A minibinder for a glycerol-3-phosphate responsive antiterminator

The target is a glycerol-3-phosphate responsive antiterminator from Lachnospiraceae. Its binding site combines exposed loops with a helical surface that carries both nonpolar and charged side chains.

Target sequence: MERRKEREIRELLDGCPVIAAVKDAESLERGIHSDIPLVFVLFGDICSIEEIVEKLKEAGKTVFVHLDLIQGLSGREVAVDFLKARTKADGIISTKINVVNYAEQQGFYTVFRVFLVDTKAYETLVKQRKQIHMDVLEILPGVMPRVIKKLVQSFPIPVIASGLIMEKEDVIEGLKAGAMAISTTNIKVWEM

The starting binder, a helical protein of 83 residues: HESRAVLRREILRRFAPTAARIEARFGDEPIRLYVELKLAMWKMAQLYRRRGTPRGRRLGEVALDVAKEYARTRTRLVEEAAQ

Computed backbone of the complex, before any changes:
Amino acid sequence: MERRKEREIRELLDGCPVIAAVKDAESLERGIHSDIPLVFVLFGDICSIEEIVEKLKEAGKTVFVHLDLIQGLSGREVAVDFLKARTKADGIISTKINVVNYAEQQGFYTVFRVFLVDTKAYETLVKQRKQIHMDVLEILPGVMPRVIKKLVQSFPIPVIASGLIMEKEDVIEGLKAGAMAISTTNIKVWEM
Amino acid sequence: HESRAVLRREILRRFAPTAARIEARFGDEPIRLYVELKLAMWKMAQLYRRRGTPRGRRLGEVALDVAKEYARTRTRLVEEAAQ
Repeated sequence: MERRKEREIRELLDGCPVIAAVKDAESLERGIHSDIPLVFVLFGDICSIEEIVEKLKEAGKTVFVHLDLIQGLSGREVAVDFLKARTKADGIISTKINVVNYAEQQGFYTVFRVFLVDTKAYETLVKQRKQIHMDVLEILPGVMPRVIKKLVQSFPIPVIASGLIMEKEDVIEGLKAGAMAISTTNIKVWEM
Repeated sequence: HESRAVLRREILRRFAPTAARIEARFGDEPIRLYVELKLAMWKMAQLYRRRGTPRGRRLGEVALDVAKEYARTRTRLVEEAAQ
């Protein structure tokens, strides 16, 4: 079962080398009309998230919601239950291990998001990796090819890079280093 | 109607000039080569889908399968380089 789910997430990412990360109403509209099949929702609130997800699903998108960024939702398991009950989101993104693990139990695709600001953040991630039931590891910033390469070698699951992606060469370098996809809010990169 | 094999041959025929240019430029860098092939075919798949016709959707789907094949080759090469 988990091996089947892993093959399914790899298949999705192989077909979506650039992920449209939407951060406001403008980027949501642009994401709806883009050719990109996987969308990360990085904004919204408890009142709007249901409609945001519905619009994307009606446009045929696979939708992952960054739970931590939804105003009015806490970083607790009940917030996962809310998204499951009220939306057709396919996946959950969080920086919190308890949220990721619970979302996995509830049948979501899961992305564990990590800001690699220093060596301690990197070491903590490696130390805790067996405790995190994630389908995908997302790291920021996305323009660290040597770090991406090390993480790809260290983790059996797909790695996504995001943050500071400004042009096509940034995407190429991330993919060359071993990331399976690059997530970006930069609409010019969606259109490359 | 047309089989997936027939659509695949048409896609590869149309892609051949693009593939040749990418190979000429990046042939000595296997990982970069397959990243470039993947992205170019992915864009071709999206252009077919954008036509909005049943045939365009079928061509887009088959082209996407080709892009995924390039992606799998890239992944295999990355894994081999890590060893």

The binder's second helix lies across target P17, I172, L175 and K176 and reaches the acidic D35 and E169. Its third helix meets the target loops around G15 and G178. Nothing here is measured: all structures and effects on binding are computed predictions.

Trial 1. Binder R14, in the first helix, makes no lasting contact with the target. What does R14Q do to the starting design? Result: computed binding goes down. The glutamine also stays clear of the target, so the contacts do not explain the loss. The starting design remains the running best.

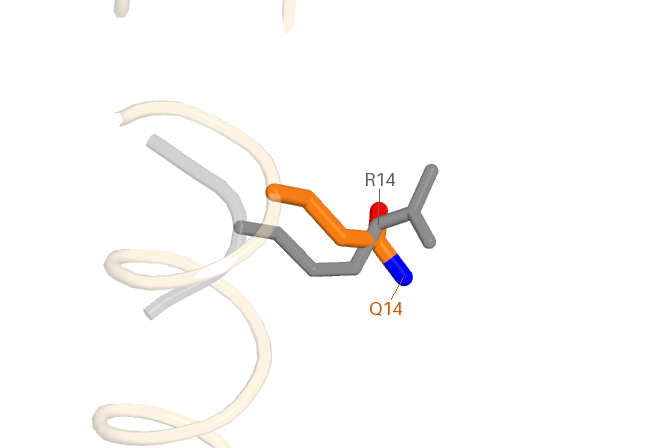
Binder mutation R14Q, with the old side chain gray and the new one orange; target residues, blue in these close-ups, are too distant to appear here. Dashes in these pictures mark polar contacts in a single prediction; the text counts only contacts that most of the models share.

Trial 2. Binder L64, in the third helix, rests against target G15. How does its isomer fare in L64I? Result: predicted affinity is lower. Isoleucine only grazes G15, binder K68 loses target E11, and binder R74 loses its hydrogen bond to target A179, although binder E36 gains a salt bridge to target K168. Branching nearer the backbone probably fits this loop less well.

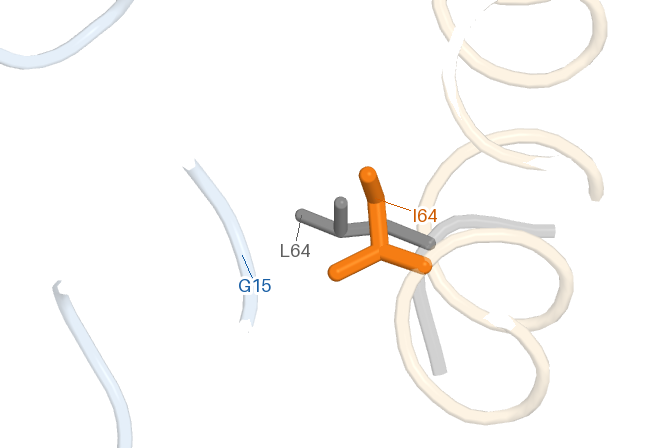
Binder mutation L64I beside target G15.

Trial 3. Binder E23, in the first helix, has no stable target partner, while R74, in the third, hydrogen-bonds to the backbone of target L175 and A179 and touches G178. What follows from E23L+R74Y? Result: a large predicted loss. The binder can no longer be placed reliably, so its new contacts are unknown. Losing arginine's hydrogen bonds is a plausible cause, but the two mutations cannot be separated here.

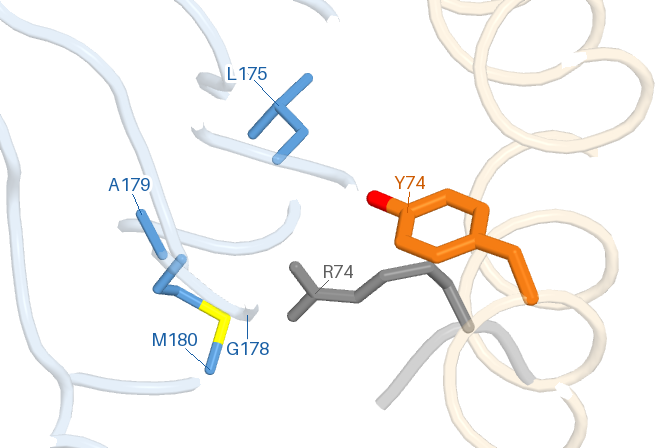
Binder mutation R74Y with target L175, G178, A179 and M180.

Trial 4. Binder R49 sits in the second helix without a consistent target contact. What happens with the aromatic replacement R49F? Result: the mutation is predicted to impair binding. Phenylalanine finds no steady partner, and packing is lost between binder L64 and target G15 and between binder K68 and target E11. The effect may be indirect, through a shift in how the third helix sits.

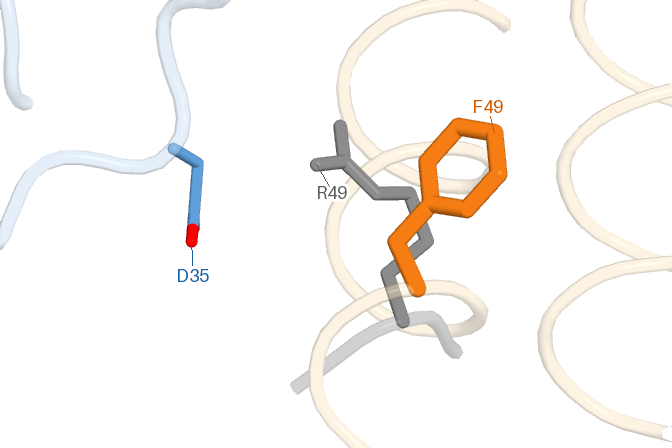
Binder mutation R49F near target D35.

Trial 5. Binder K68, in the third helix, lies against target E11, D14 and G15 and forms a salt bridge with E11. How does K68S compare? Result: computed binding goes down. Serine just brushes D14 and G15, and binder L64 also slips off G15. It likely lacks the reach and positive charge that suit this acidic patch.

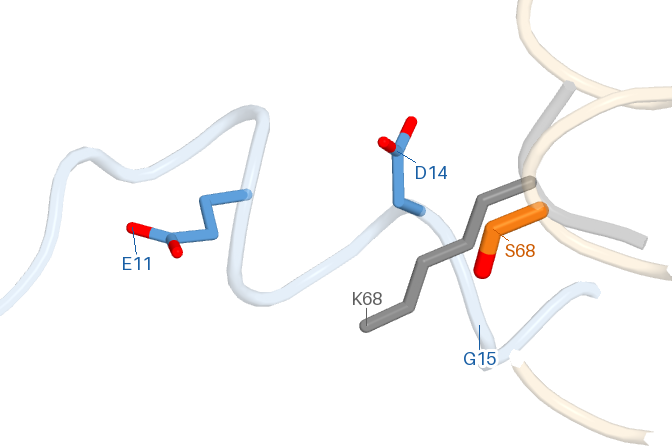
Binder mutation K68S with target E11, D14 and G15.

Trial 6. One turn along, binder R72 also forms a salt bridge with target E11. What is the effect of R72M? Result: a predicted loss. Methionine makes only glancing contact with target D14, and binder L64 loses its packing against target G15. A new salt bridge from binder E79 to target R10 apparently cannot make up for placing a neutral side chain by the acidic patch.

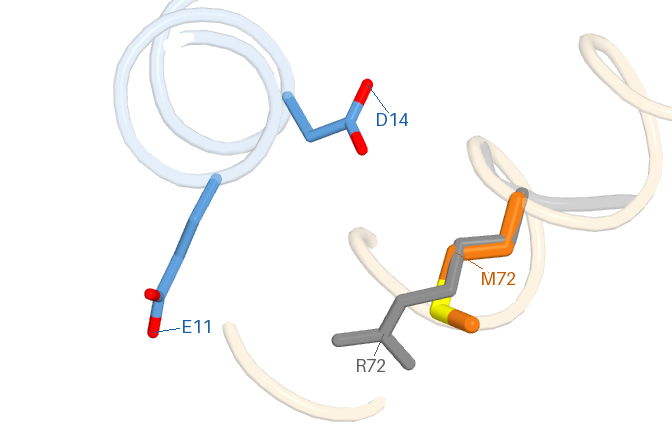
Binder mutation R72M with target E11 and D14.

Trial 7. Binder R32, in the second helix, pairs with target E169 and lies along I172 and K176. Where does R32N lead? Result: predicted affinity is much lower. Asparagine keeps only the K176 contact, binder V35 loses target I172, and binder K43 loses its hydrogen bond to the backbone of target M192. Arginine seems to do two jobs, packing with its long stem and pairing with its charged tip, and a short amide does neither well.

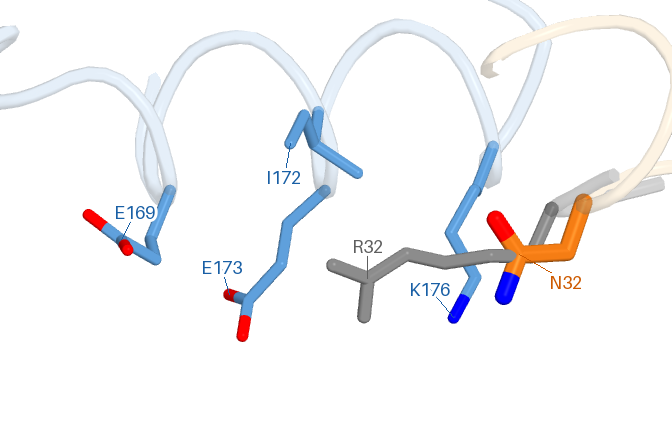
Binder mutation R32N with target E169, I172, E173 and K176.

Trial 8. Binder F26, in the first helix, has no regular target contact, whereas R74 bonds to the backbone of target L175 and A179. What does F26W+R74Y bring? Result: computed binding goes down sharply. Tryptophan gains no contact, tyrosine merely skims L175, and binder L64 and K68 lose target G15 and E11, respectively. Both trials containing R74Y show large predicted losses, suggesting that tyrosine cannot replace arginine's several hydrogen-bond donors, though neither tests it alone.

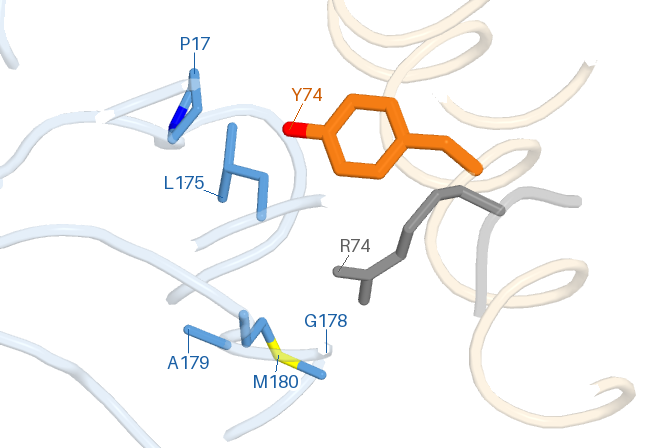
Binder mutation R74Y with target P17, L175, G178, A179 and M180.

Trial 9. Binder A19 and A20 are first-helix neighbors with no persistent target contacts. How does the charged pair A19E+A20R perform? Result: a predicted gain, and this design becomes the running best. Neither new residue engages the target, but binder W42 now packs against target V18. A subtle adjustment of the helices is possible, although the contacts reveal neither the mechanism nor which mutation matters.

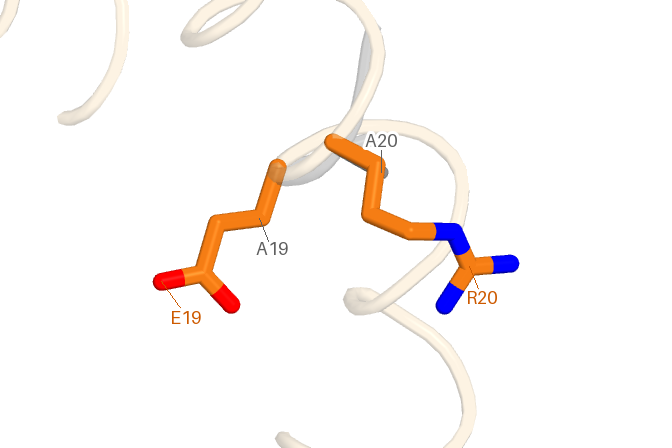
Binder mutations A19E+A20R, with no target residue near enough to draw.

Trial 10. In the running best's second helix, K43 lightly touches target E191 and M192, and R50 forms a salt bridge with target D35. What comes of K43Y+R50Y? Result: predicted affinity is lower, so neither mutation is kept. The binder docks differently, with Y43 against target K168, I172 and M192, and Y50 against target L175 and K176. Removing the D35 pairing while adding two rings may encourage this less favorable arrangement.

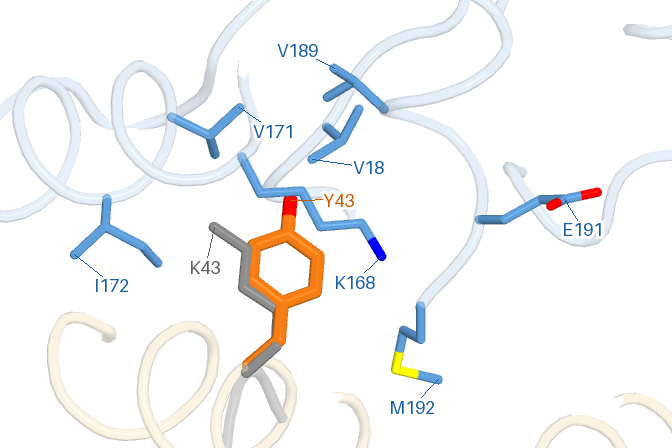
Binder mutation K43Y, with the old binder overlaid on the new pose, near target K168, I172, E191 and M192.

Trial 11. Binder V78, late in the third helix, sits against target G178. What does one extra carbon do in V78I? Result: computed binding goes up, and I78 joins the running best. Isoleucine makes only faint contact with target L175, K176 and G178. It may fill the edge of the interface better, but such light contacts do not clearly explain the gain.

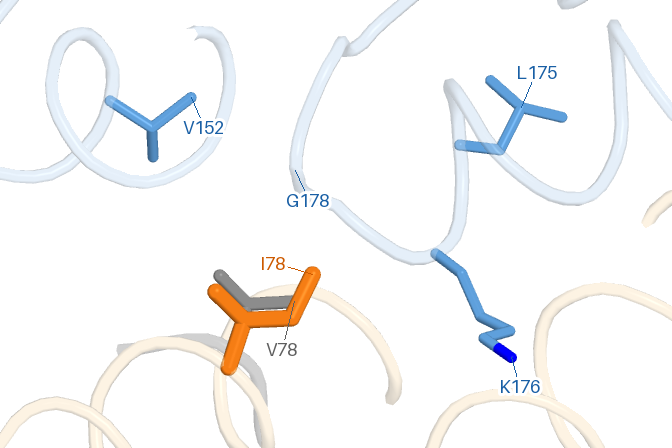
Binder mutation V78I with target V152, L175, K176 and G178.

Trial 12. Binder K38, in the second helix, leans on target P17. How does K38Y fare? Result: a large predicted gain, making this the new running best. Tyrosine packs against target G15 and P17 and hydrogen-bonds to the backbone of G15 and C16. Its ring probably suits the proline and glycine surface while holding a hydroxyl against the exposed backbone. Elsewhere, binder R32 gains a salt bridge to target E173, binder V35 reaches target K176, and binder K43 bonds to the backbone of target E191. Binder A71 and R74 give up packing against target D14 and G178, respectively.

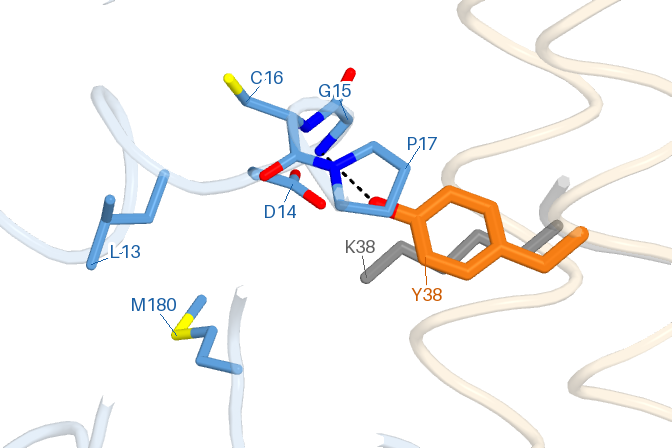
Binder mutation K38Y with target L13 through P17 and M180.

Trial 13. Binder Y38 now contacts the target loop from G15 to P17, and binder K68 rests on target D14 and G15. What happens with Y38N+K68R? Result: the pair is predicted to impair binding greatly and is not carried forward. Asparagine scarcely reaches the loop, while arginine keeps lysine's packing but approaches the like charge of target R7. Binder salt bridges to target E173 and D35 disappear, as does the bond to E191, though new links form to target K168 and M180. Loss of the ring and charge repulsion may both contribute.

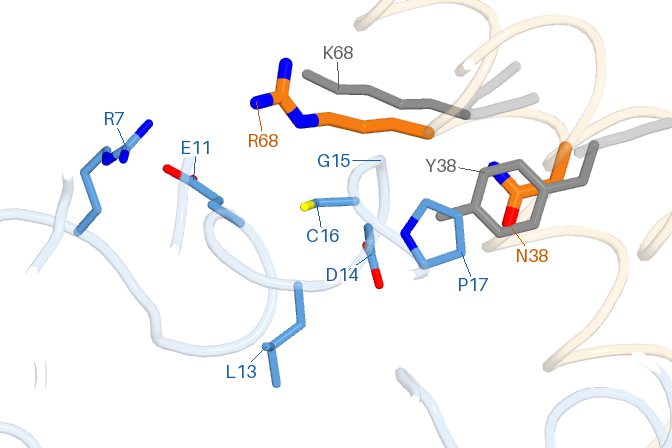
Binder mutations Y38N+K68R with target R7, E11 and L13 through P17.

Trial 14. Binder R32 now pairs with target E169 and E173 and lies along I172 and K176, close to the latter's positive charge. What does R32Y change? Result: computed binding goes down, and arginine stays. Tyrosine preserves the packing and removes the like-charge encounter, but forfeits both salt bridges. Together with R32N, this suggests that bulk does part of the job here and positive charge adds to it.

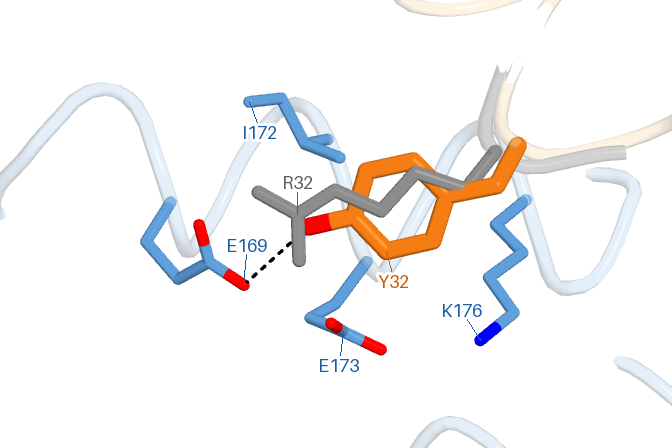
Binder mutation R32Y with target E169, I172, E173 and K176.

Trial 15. Binder E36, in the second helix, is in marginal contact with target K168 and I172. How does E36V compare? Result: predicted affinity is essentially unchanged, and the running best keeps E36. Valine settles against I172, but that nonpolar contact may only balance the loss of a weak attraction to K168.

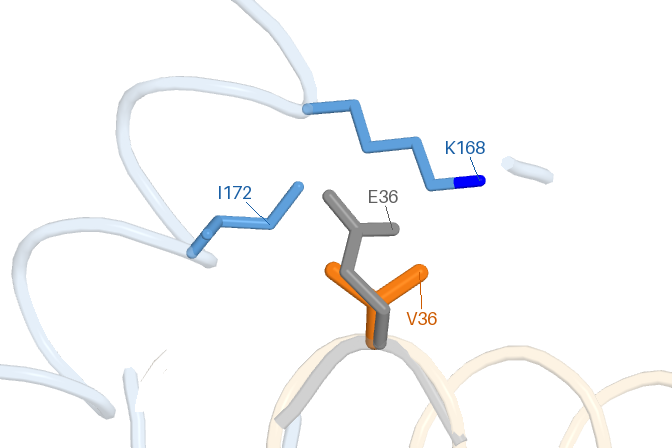
Binder mutation E36V with target K168 and I172.

The overall best design carries A19E+A20R+K38Y+V78I. Its predicted affinity is much higher than that of the starting design, and its interface is modelled with confidence.

Final sequence: HESRAVLRREILRRFAPTERRIEARFGDEPIRLYVELYLAMWKMAQLYRRRGTPRGRRLGEVALDVAKEYARTRTRLIEEAAQ

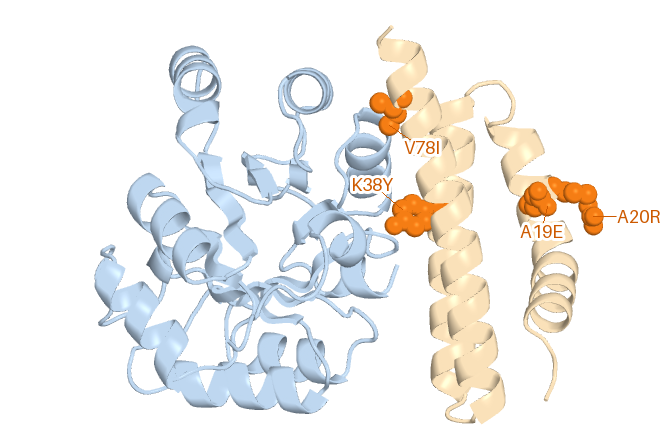
The final complex, with the target pale blue, the binder pale orange and the side chains that differ from the start as orange spheres.

Against this target, the predictions favor a tyrosine at binder position 38, where it can cover target P17 and bond to the neighboring backbone. They favor a long, positive side chain at position 32, facing target E169 and E173, and probably arginine at 74, donating hydrogen bonds to the backbone of target L175 and A179. Binder V35, L39 and W42 supply nonpolar packing between these sites, though no trial varies them.

Around this center, the predictions favor leucine at binder position 64, isoleucine at 78, and positive residues at 68 and 72 near target E11 and D14. The best design also keeps binder R49 and R50 facing target D35, and carries E19 with R20 away from the interface. The changes to avoid, by these predictions, are shortening the long contacting side chains, trading salt bridges for neutral bulk, and possibly bringing positive charge too close to target R7.